# Nanobody mutants against a MarR family regulator

The target is a MarR family transcriptional regulator from Pseudonocardiaceae: MTASTLSHRDVEFLKAVADGRVELTASSEPHVYVDGLSCCDQFGARLLIHAGLVRRVPGNGSRIPAKLTDAGRDAIR

The starting nanobody, numbered sequentially like the target: QVQLVESGGGLVQPGGSLRLSCAASGITLSDKDVGWYRQAPGKQRELVARSLFGGITAYADSVKGRFTISRDNDKSTVYLQMNSLKPEDTAVYYCNIQSLTGGGRVELESWGQGTQVTVSS

Modelled complex:
Amino acid sequence: MTASTLSHRDVEFLKAVADGRVELTASSEPHVYVDGLSCCDQFGARLLIHAGLVRRVPGNGSRIPAKLTDAGRDAIR
Amino acid sequence: QVQLVESGGGLVQPGGSLRLSCAASGITLSDKDVGWYRQAPGKQRELVARSLFGGITAYADSVKGRFTISRDNDKSTVYLQMNSLKPEDTAVYYCNIQSLTGGGRVELESWGQGTQVTVSS
């Protein structure tokens, strides 16, 4: 997935990640939370994670804060 | 002056449906995040549904699949459709509107006064 293929919702999700509003579970198919709530579009969010735009911050716990990668930050410029 | 007025609450039997409305005045919704909270007697207020201005929605696990948040920006109104209601959904429901600055900090936040929902046979 490239910046030219990102939907408006994809960009909004990446901005929410940048704002510290997103948490992920540790699994290889993570469950996605926004503001502590279960995100409705789990599939779309996981595509952005697998595309290398979002990573988990190393740490403890069942829900792990998400951050943008450099590619993710560039995608929402 | 921002004012939020909730309506649509009431008494309903288990399995029933209600649609809550939140009429906002003095504020533009199109660039705001909106949410519904509820508070049952003796419990902390909890966020049950959120709609980010860009279209992302999220729900508490206890209501996912039963509740749907929506908005009509042209009418400055936020909705919560509640289906398959259960006694544990009994609470005062509050509408919430936020704008955030960069870094996720809340810049503006407004609350309604709440509307009672009672689910009882």
């Amino acid at each position: 997935m490239t910046a030219s293929t990102l939907s408006h919702r994809d960009v909004e999700f990446l901005k929410a990640v940048a704002d510290g509003r997103v948490e992920l579970t540790a699994s290889s198919e993570p469950h996605v939370y926004v503001d502590g709530l279960s995100c409705c579009d789990q599939f779309g969010a996981r595509l952005l994670i697998h595309a290398g735009l979002v990573r988990r911050v190393p740490g403890n716990g069942s829900r792990i804060p998400a951050k943008l990668t450099d590619a993710g930050r560039d995608a929402i410029r | 002056q921002v004012q939020l007025v909730e309506s649509g609450g009431g008494l309903v039997q288990p399995g029933g449906s209600l649609r809550l409305s939140c009429a906002a005045s003095g504020i533009t919704l199109s660039d705001k995040d909106v949410g519904w909270y509820r508070q049952a007697p003796g419990k902390q207020r909890e966020l049950v549904a959120r709609s980010l201005f860009g279209g992302i929605t999220a729900y508490a696990d206890s209501v996912k699949g039963r509740f749907t948040i929506s908005r009509d920006n042209d009418k400055s109104t936020v909705y919560l459709q509640m289906n398959s209601l259960k006694p544990e959904d009994t609470a005062v429901y509050y509408c919430n509107i936020q704008s955030l600055t960069g870094g996720g900090r809340v810049e503006l936040e407004s609350w309604g006064q709440g509307t009672q929902v009672t689910v009882s046979s």

Every structure and outcome here is predicted, and no binding measurements are involved.

## Mutant 1

With the starting nanobody as the reference, how does G54->R + I56->T + L100->I fare?

It comes out far behind in the prediction, with no reliable pose. In CDR2, I56 rests against target E12 and F13, and G54 grazes target H8, R9 and E12. Threonine offers less nonpolar surface, and arginine may crowd that helix. L100, in CDR3, only brushes target R21.

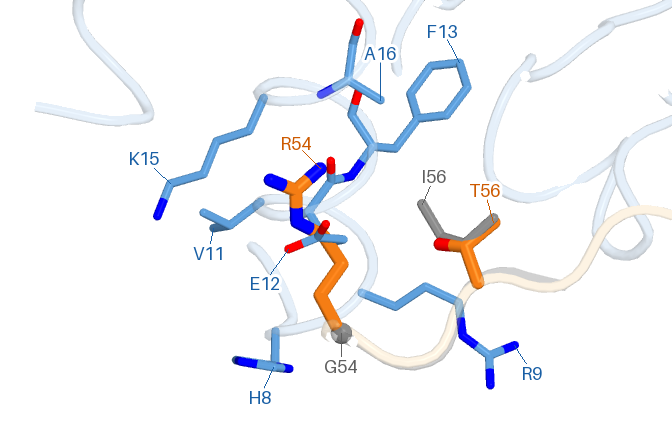
I56->T and G54->R overlaid on the reference pose near target H8, R9, E12 and F13, with old side chains gray, new ones orange and target residues blue. These views use one predicted model apiece and draw its polar contacts as dashes; only those that persist from model to model count as bonds in the text.

## Mutant 2

What does T57->G + G103->F do?

The prediction puts it far behind, and the complex becomes uncertain. T57 makes a backbone hydrogen bond with target C40. Glycine could make it too, but its flexibility may loosen the pairing. In CDR3, phenylalanine adds bulk where G103 skims target D19.

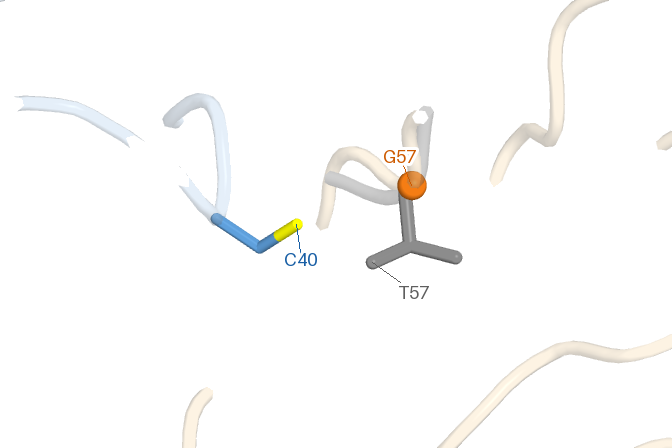
T57->G beside target C40.

## Mutant 3

How does L52->E + I56->F + A58->S compare?

This mutant falls far behind in the prediction and cannot be placed confidently. All three CDR2 residues pack against the target: L52 on E12, R21 and V34, I56 on E12 and F13, and A58 on L37. Glutamate may be repelled by target E12, and serine is a poorer partner for leucine.

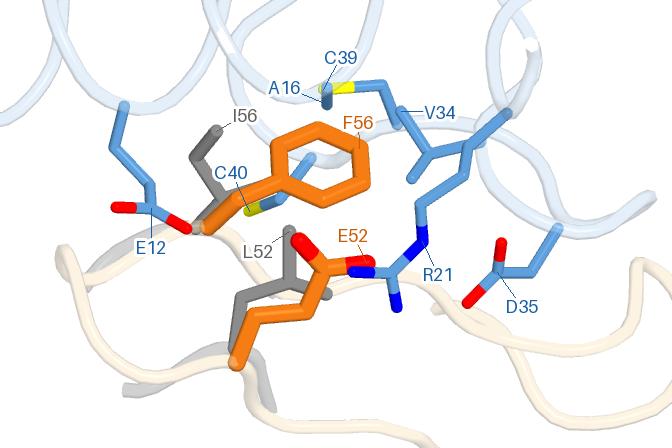
L52->E and I56->F overlaid on the reference pose near target E12, R21 and V34.

## Mutant 4

Where does R50->G + L52->I + G55->T land?

It lands far behind in the prediction, without a dependable pose. R50, in CDR2, forms a salt bridge with target D35, which glycine cannot replace. Isoleucine reshapes the packing at 52, and threonine adds a branched side chain beside target R9.

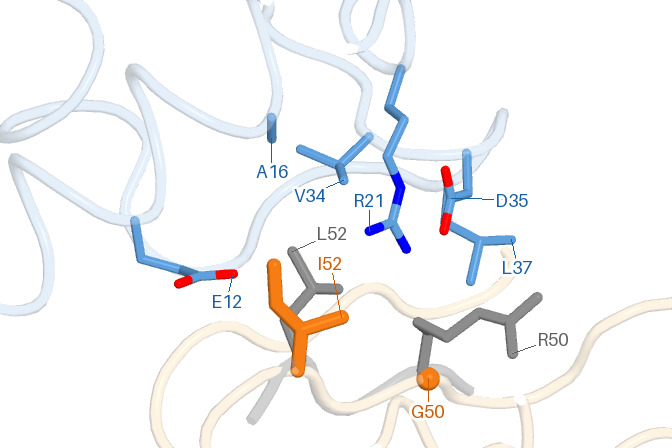
L52->I and R50->G overlaid on the reference pose near target R21, V34 and D35.

## Mutant 5

What follows from Y59->E + Q98->G + L100->F?

It comes out ahead in the prediction and becomes the reference. E59, in CDR2, keeps the backbone hydrogen bond with target S38 and adds packing on target C40. F100 lies against target D19 and R21, plausibly because its broad ring covers more than leucine does. Position 98, in CDR3, has no lasting contact before or after. The gain belongs to the three edits together.

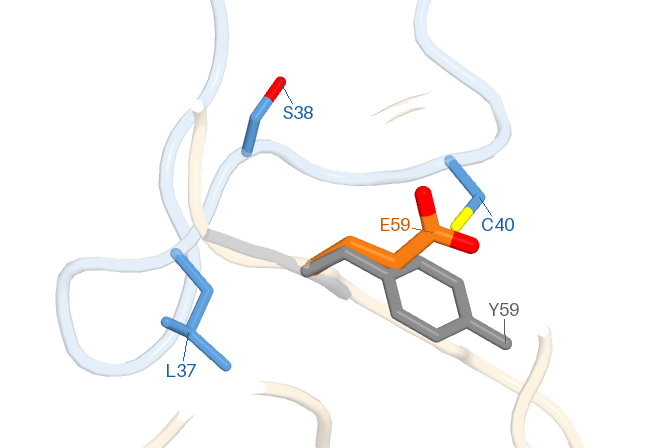
Y59->E with target L37, S38 and C40.

## Mutant 6

How does G55->N + A58->W + F100->N perform?

The prediction leaves it far behind, with no trustworthy complex. The G55 backbone hydrogen bonds to target E12 in this reference, and a side chain might disturb that geometry. Tryptophan may be too large beside target L37, while N100 gives up the ring covering target D19 and R21.

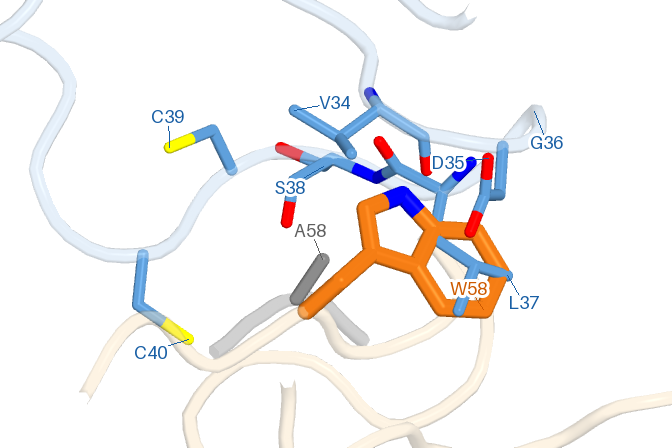
A58->W overlaid on the reference pose near target V34, L37 and C39.

## Mutant 7

What happens with I56->Y + A58->L + F100->Q?

It comes out behind in the prediction. Y56 keeps target R9 and F13, reaches C39 and D41, and hydrogen bonds to the A45 backbone, but leaves E12. L58 adds target V34 and C39 to its L37 contact. Meanwhile Q100 only grazes target R21, L52 loses target R21 and V34, and G55 loses its bond to target E12. The new contacts seem to cost established ones.

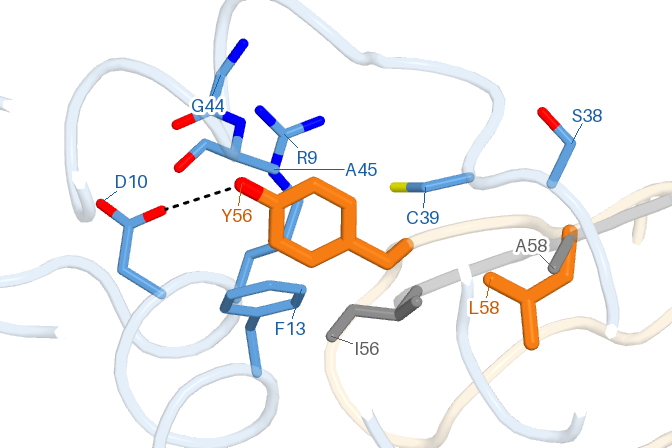
I56->Y and A58->L near target R9, F13, C39 and A45.

## Mutant 8

How does A58->I + E59->Y turn out?

Far behind is where the prediction places it, with the pose unresolved. The E59 side chain that packs on target C40 is gone. Y59 allows a pose in the starting design, so branched I58 may also fit poorly beside target L37, though neither edit is tested alone.

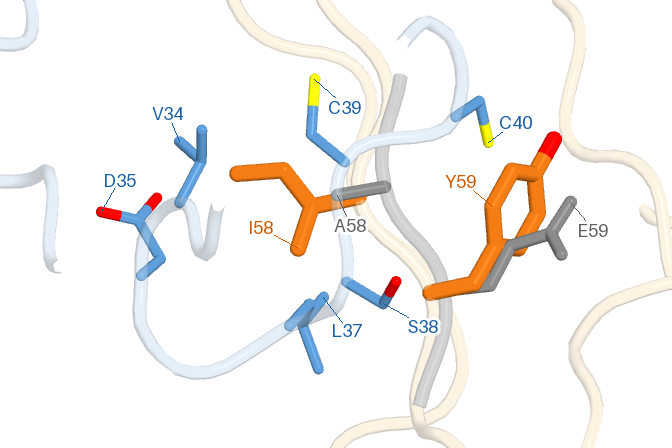
A58->I and E59->Y overlaid on the reference pose near target L37, S38 and C40.

## Mutant 9

What is the effect of G54->S + T57->S + F100->L?

The mutant trails far behind in the prediction and has no convincing pose. Binder positions 54 and 57 bond through their backbones to target E12 and C40, respectively, and serine could shift their preferred conformations. Leucine restores the residue that previously only brushed target R21.

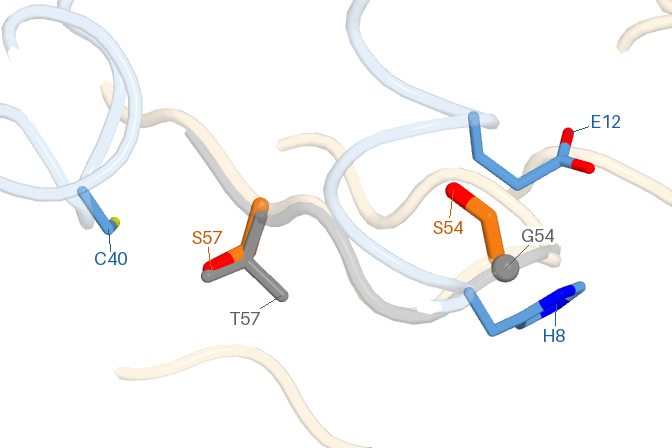
T57->S and G54->S with target H8, E12 and C40.

## Mutant 10

Where does F53->K + R105->K + L108->F stand?

It moves ahead in the prediction and is the new reference. In CDR2, K53 packs on target E12, replacing a backbone hydrogen bond. Lysine suits an acidic neighbor, although no salt bridge is modelled. In CDR3, K105 no longer holds a positive charge near target R21, and position 108 still has no steady contact.

Elsewhere, R50 gains packing on target D35, binder D33 is no longer close to like-charged target E12, and L52 loses target E12 and R21. Reduced repulsion may explain the gain.

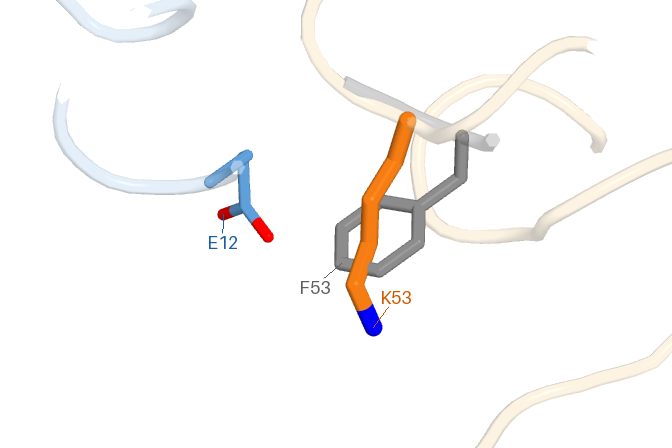
F53->K beside target E12.

## Mutant 11

What comes of V34->P + G103->P in the binder?

The pair comes out ahead in the prediction and is carried forward as the reference. Neither proline, in CDR1 or CDR3, touches the target steadily, and the G103 backbone bond to target D19 disappears. However, L52 regains target R21 and I56 gains packing on target E12. Proline restricts the backbone, so the benefit may come indirectly through loop shape.

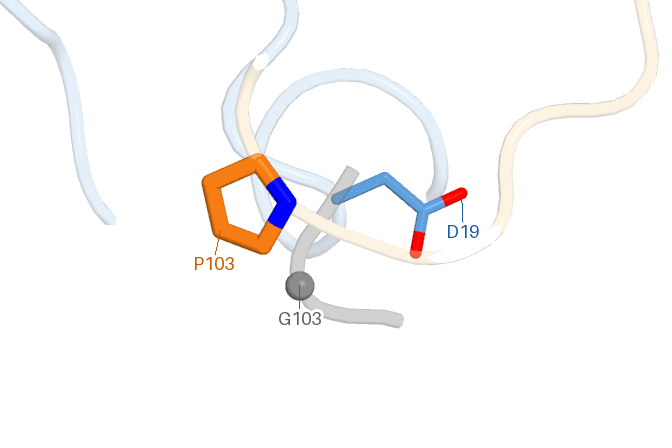
G103->P near target D19, with the earlier binder overlaid on the new pose.

## Mutant 12

How does G54->S + T57->N + G102->S fare?

It drops far behind in the prediction. S54 packs on target E12, which glycine only grazes. N57 keeps the backbone bond to target C40 and adds packing there, and S102, in CDR3, brushes target D19. These contacts do not explain the drop.

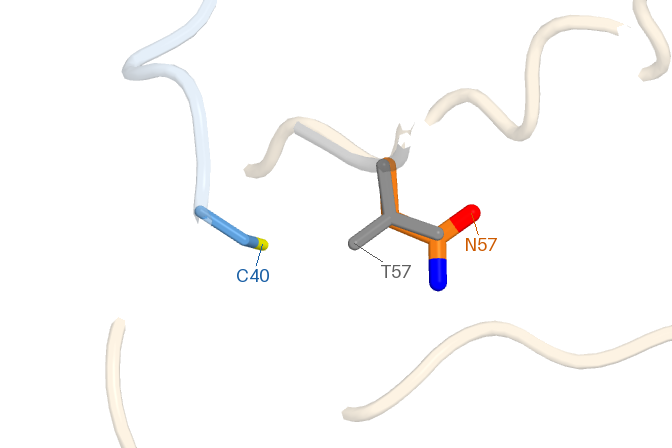
T57->N beside target C40.

## Mutant 13

What does R50->V + A58->P + E59->H yield?

The prediction has it far behind, lacking a settled pose. Valine cannot reproduce the R50 salt bridge with target D35. Proline may distort the backbone between positions 57 and 59, which bond to target C40 and S38, and histidine replaces the glutamate resting on that C40.

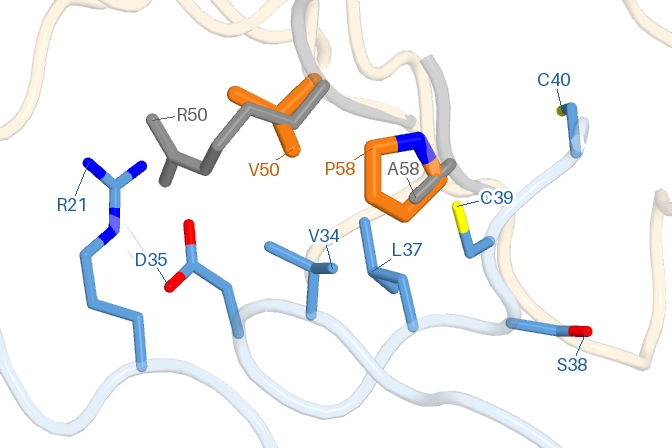
A58->P and R50->V overlaid on the reference pose near target D35, L37, S38 and C40.

## Mutant 14

How does L52->R + F100->Y compare?

It finishes far behind in the prediction, and its placement is unreliable. L52 sits against target R21 and V34, so arginine would put a positive charge beside a like charge and a nonpolar group. F100 now packs on target R21 and D35. Tyrosine keeps the ring, and the effect of its hydroxyl cannot be separated from that of R52.

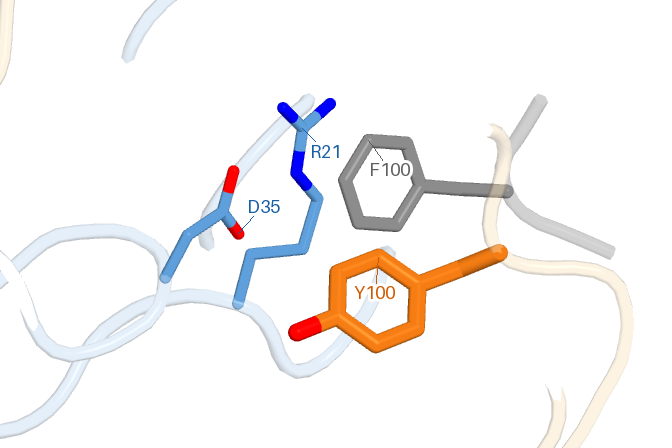
F100->Y overlaid on the reference pose near target R21 and D35.

## Mutant 15

What results from L52->Y + G54->N + P103->L?

This combination is far behind in the prediction, with no clear pose. Tyrosine may not fit leucine's place against target R21 and V34, and asparagine may crowd target H8, R9 and E12. L103 removes a proline that makes no steady contact but could shape CDR3.

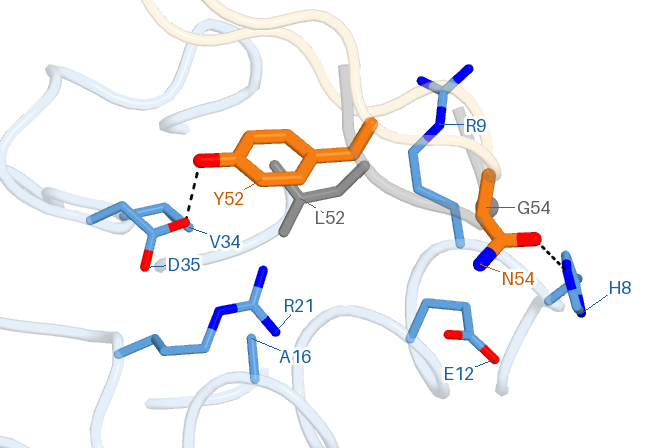
L52->Y and G54->N near target H8, E12, R21 and V34.

## Mutant 16

Where does I56->M + T57->Y end up?

It ends up behind in the prediction. M56 keeps target F13 but trades E12 for R9 and C39. Y57 retains the backbone bond to target C40 and also packs against it. However, L52 loses target R21, and K53 comes near that arginine's like charge, suggesting that the larger residues displace CDR2.

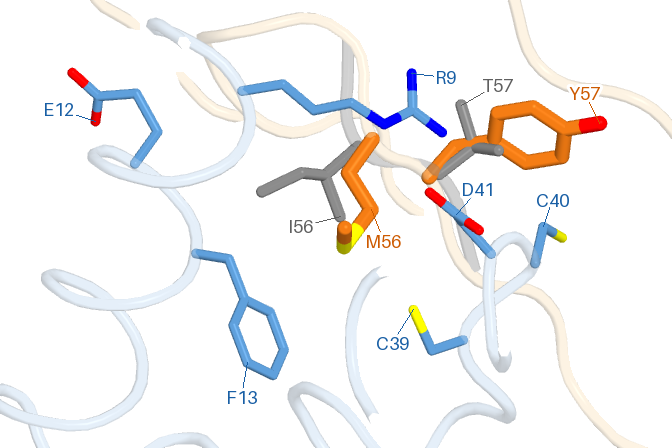
I56->M and T57->Y near target R9, F13, C39 and C40.

## Mutant 17

What happens with D33->E + G54->R + A58->P?

The prediction sets it far behind and offers no firm pose. D33, in CDR1, forms a salt bridge with target R21. Glutamate preserves the charge but changes its reach. R54 approaches positively charged target R9, and P58 may strain the backbone beside target L37, so the cause is ambiguous.

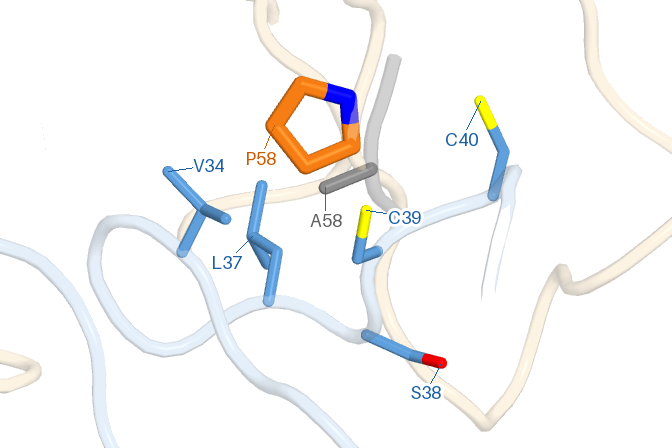
A58->P near target L37, S38 and C40.

## Mutant 18

How does D33->T + K53->F + F100->L perform?

It comes out far behind in the prediction, with the complex in doubt. The edits remove the salt bridge to target R21, the lysine against target E12, and the ring over target R21 and D35. F53 and L100 both allow a pose in the starting design, which makes the lost bridge a plausible suspect.

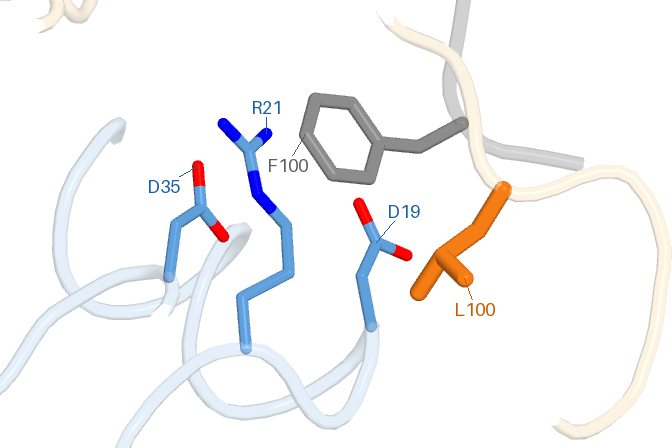
F100->L overlaid on the reference pose near target D19, R21 and D35.

## Mutant 19

What does T57->W + A58->L do?

It falls behind in the prediction. W57 keeps the backbone bond to target C40 and adds packing, while L58 spreads across target V34, L37 and C39. L52 loses target R21 and V34, and E59 loses target C40. Mutant 7 shows the same L52 losses, suggesting that L58 competes for space at target V34.

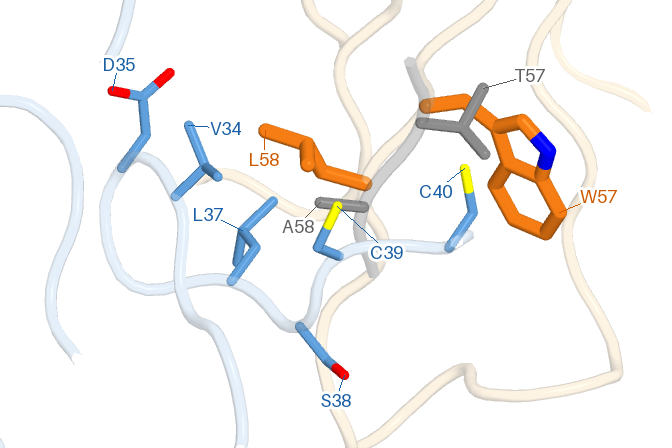
A58->L and T57->W near target V34, L37, C39 and C40.

## What the predictions favor

The best design is mutant 11, which combines the edits of mutants 5, 10 and 11. It comes out far ahead of the start in the prediction, with a confidently modelled interface.

Its sequence: QVQLVESGGGLVQPGGSLRLSCAASGITLSDKDPGWYRQAPGKQRELVARSLKGGITAEADSVKGRFTISRDNDKSTVYLQMNSLKPEDTAVYYCNIGSFTGPGKVEFESWGQGTQVTVSS

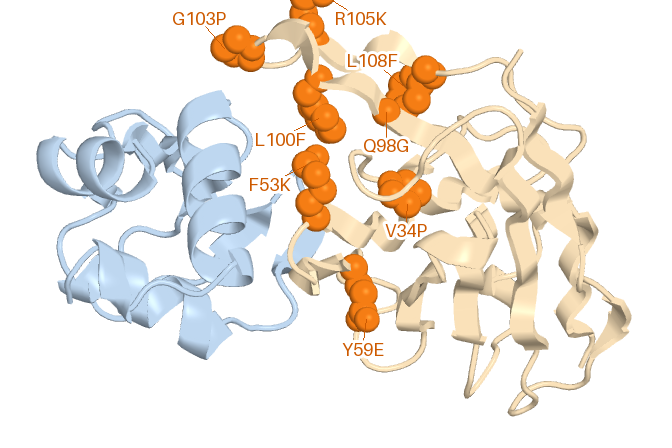
The final complex, with the target pale blue, the binder pale orange and side chains that differ from the start as orange spheres.

The predictions favor a CDR2 that pairs its backbone with target C40 and S38 through T57 and E59, with a small A58 between them against target L37. Medium-sized aliphatic residues supply further packing: L52 on target R21 and V34, I56 on target E12 and F13, and framework L47 on target L37. Aromatic F100 covers target R21 and D35.

They also favor complementary charges, with binder D33 opposite target R21, R50 opposite target D35, K53 beside target E12, and framework D61 bridging to target R63. Framework K64 hydrogen bonds to target S38. Prolines at binder positions 34 and 103 appear helpful as a pair.

The changes to avoid are extra bulk at binder positions 56 to 58, replacing L52 or the glycines at 54 and 55, and removing the charges at 33 and 50. Because every mutant combines edits, these preferences are inferences about the individual positions.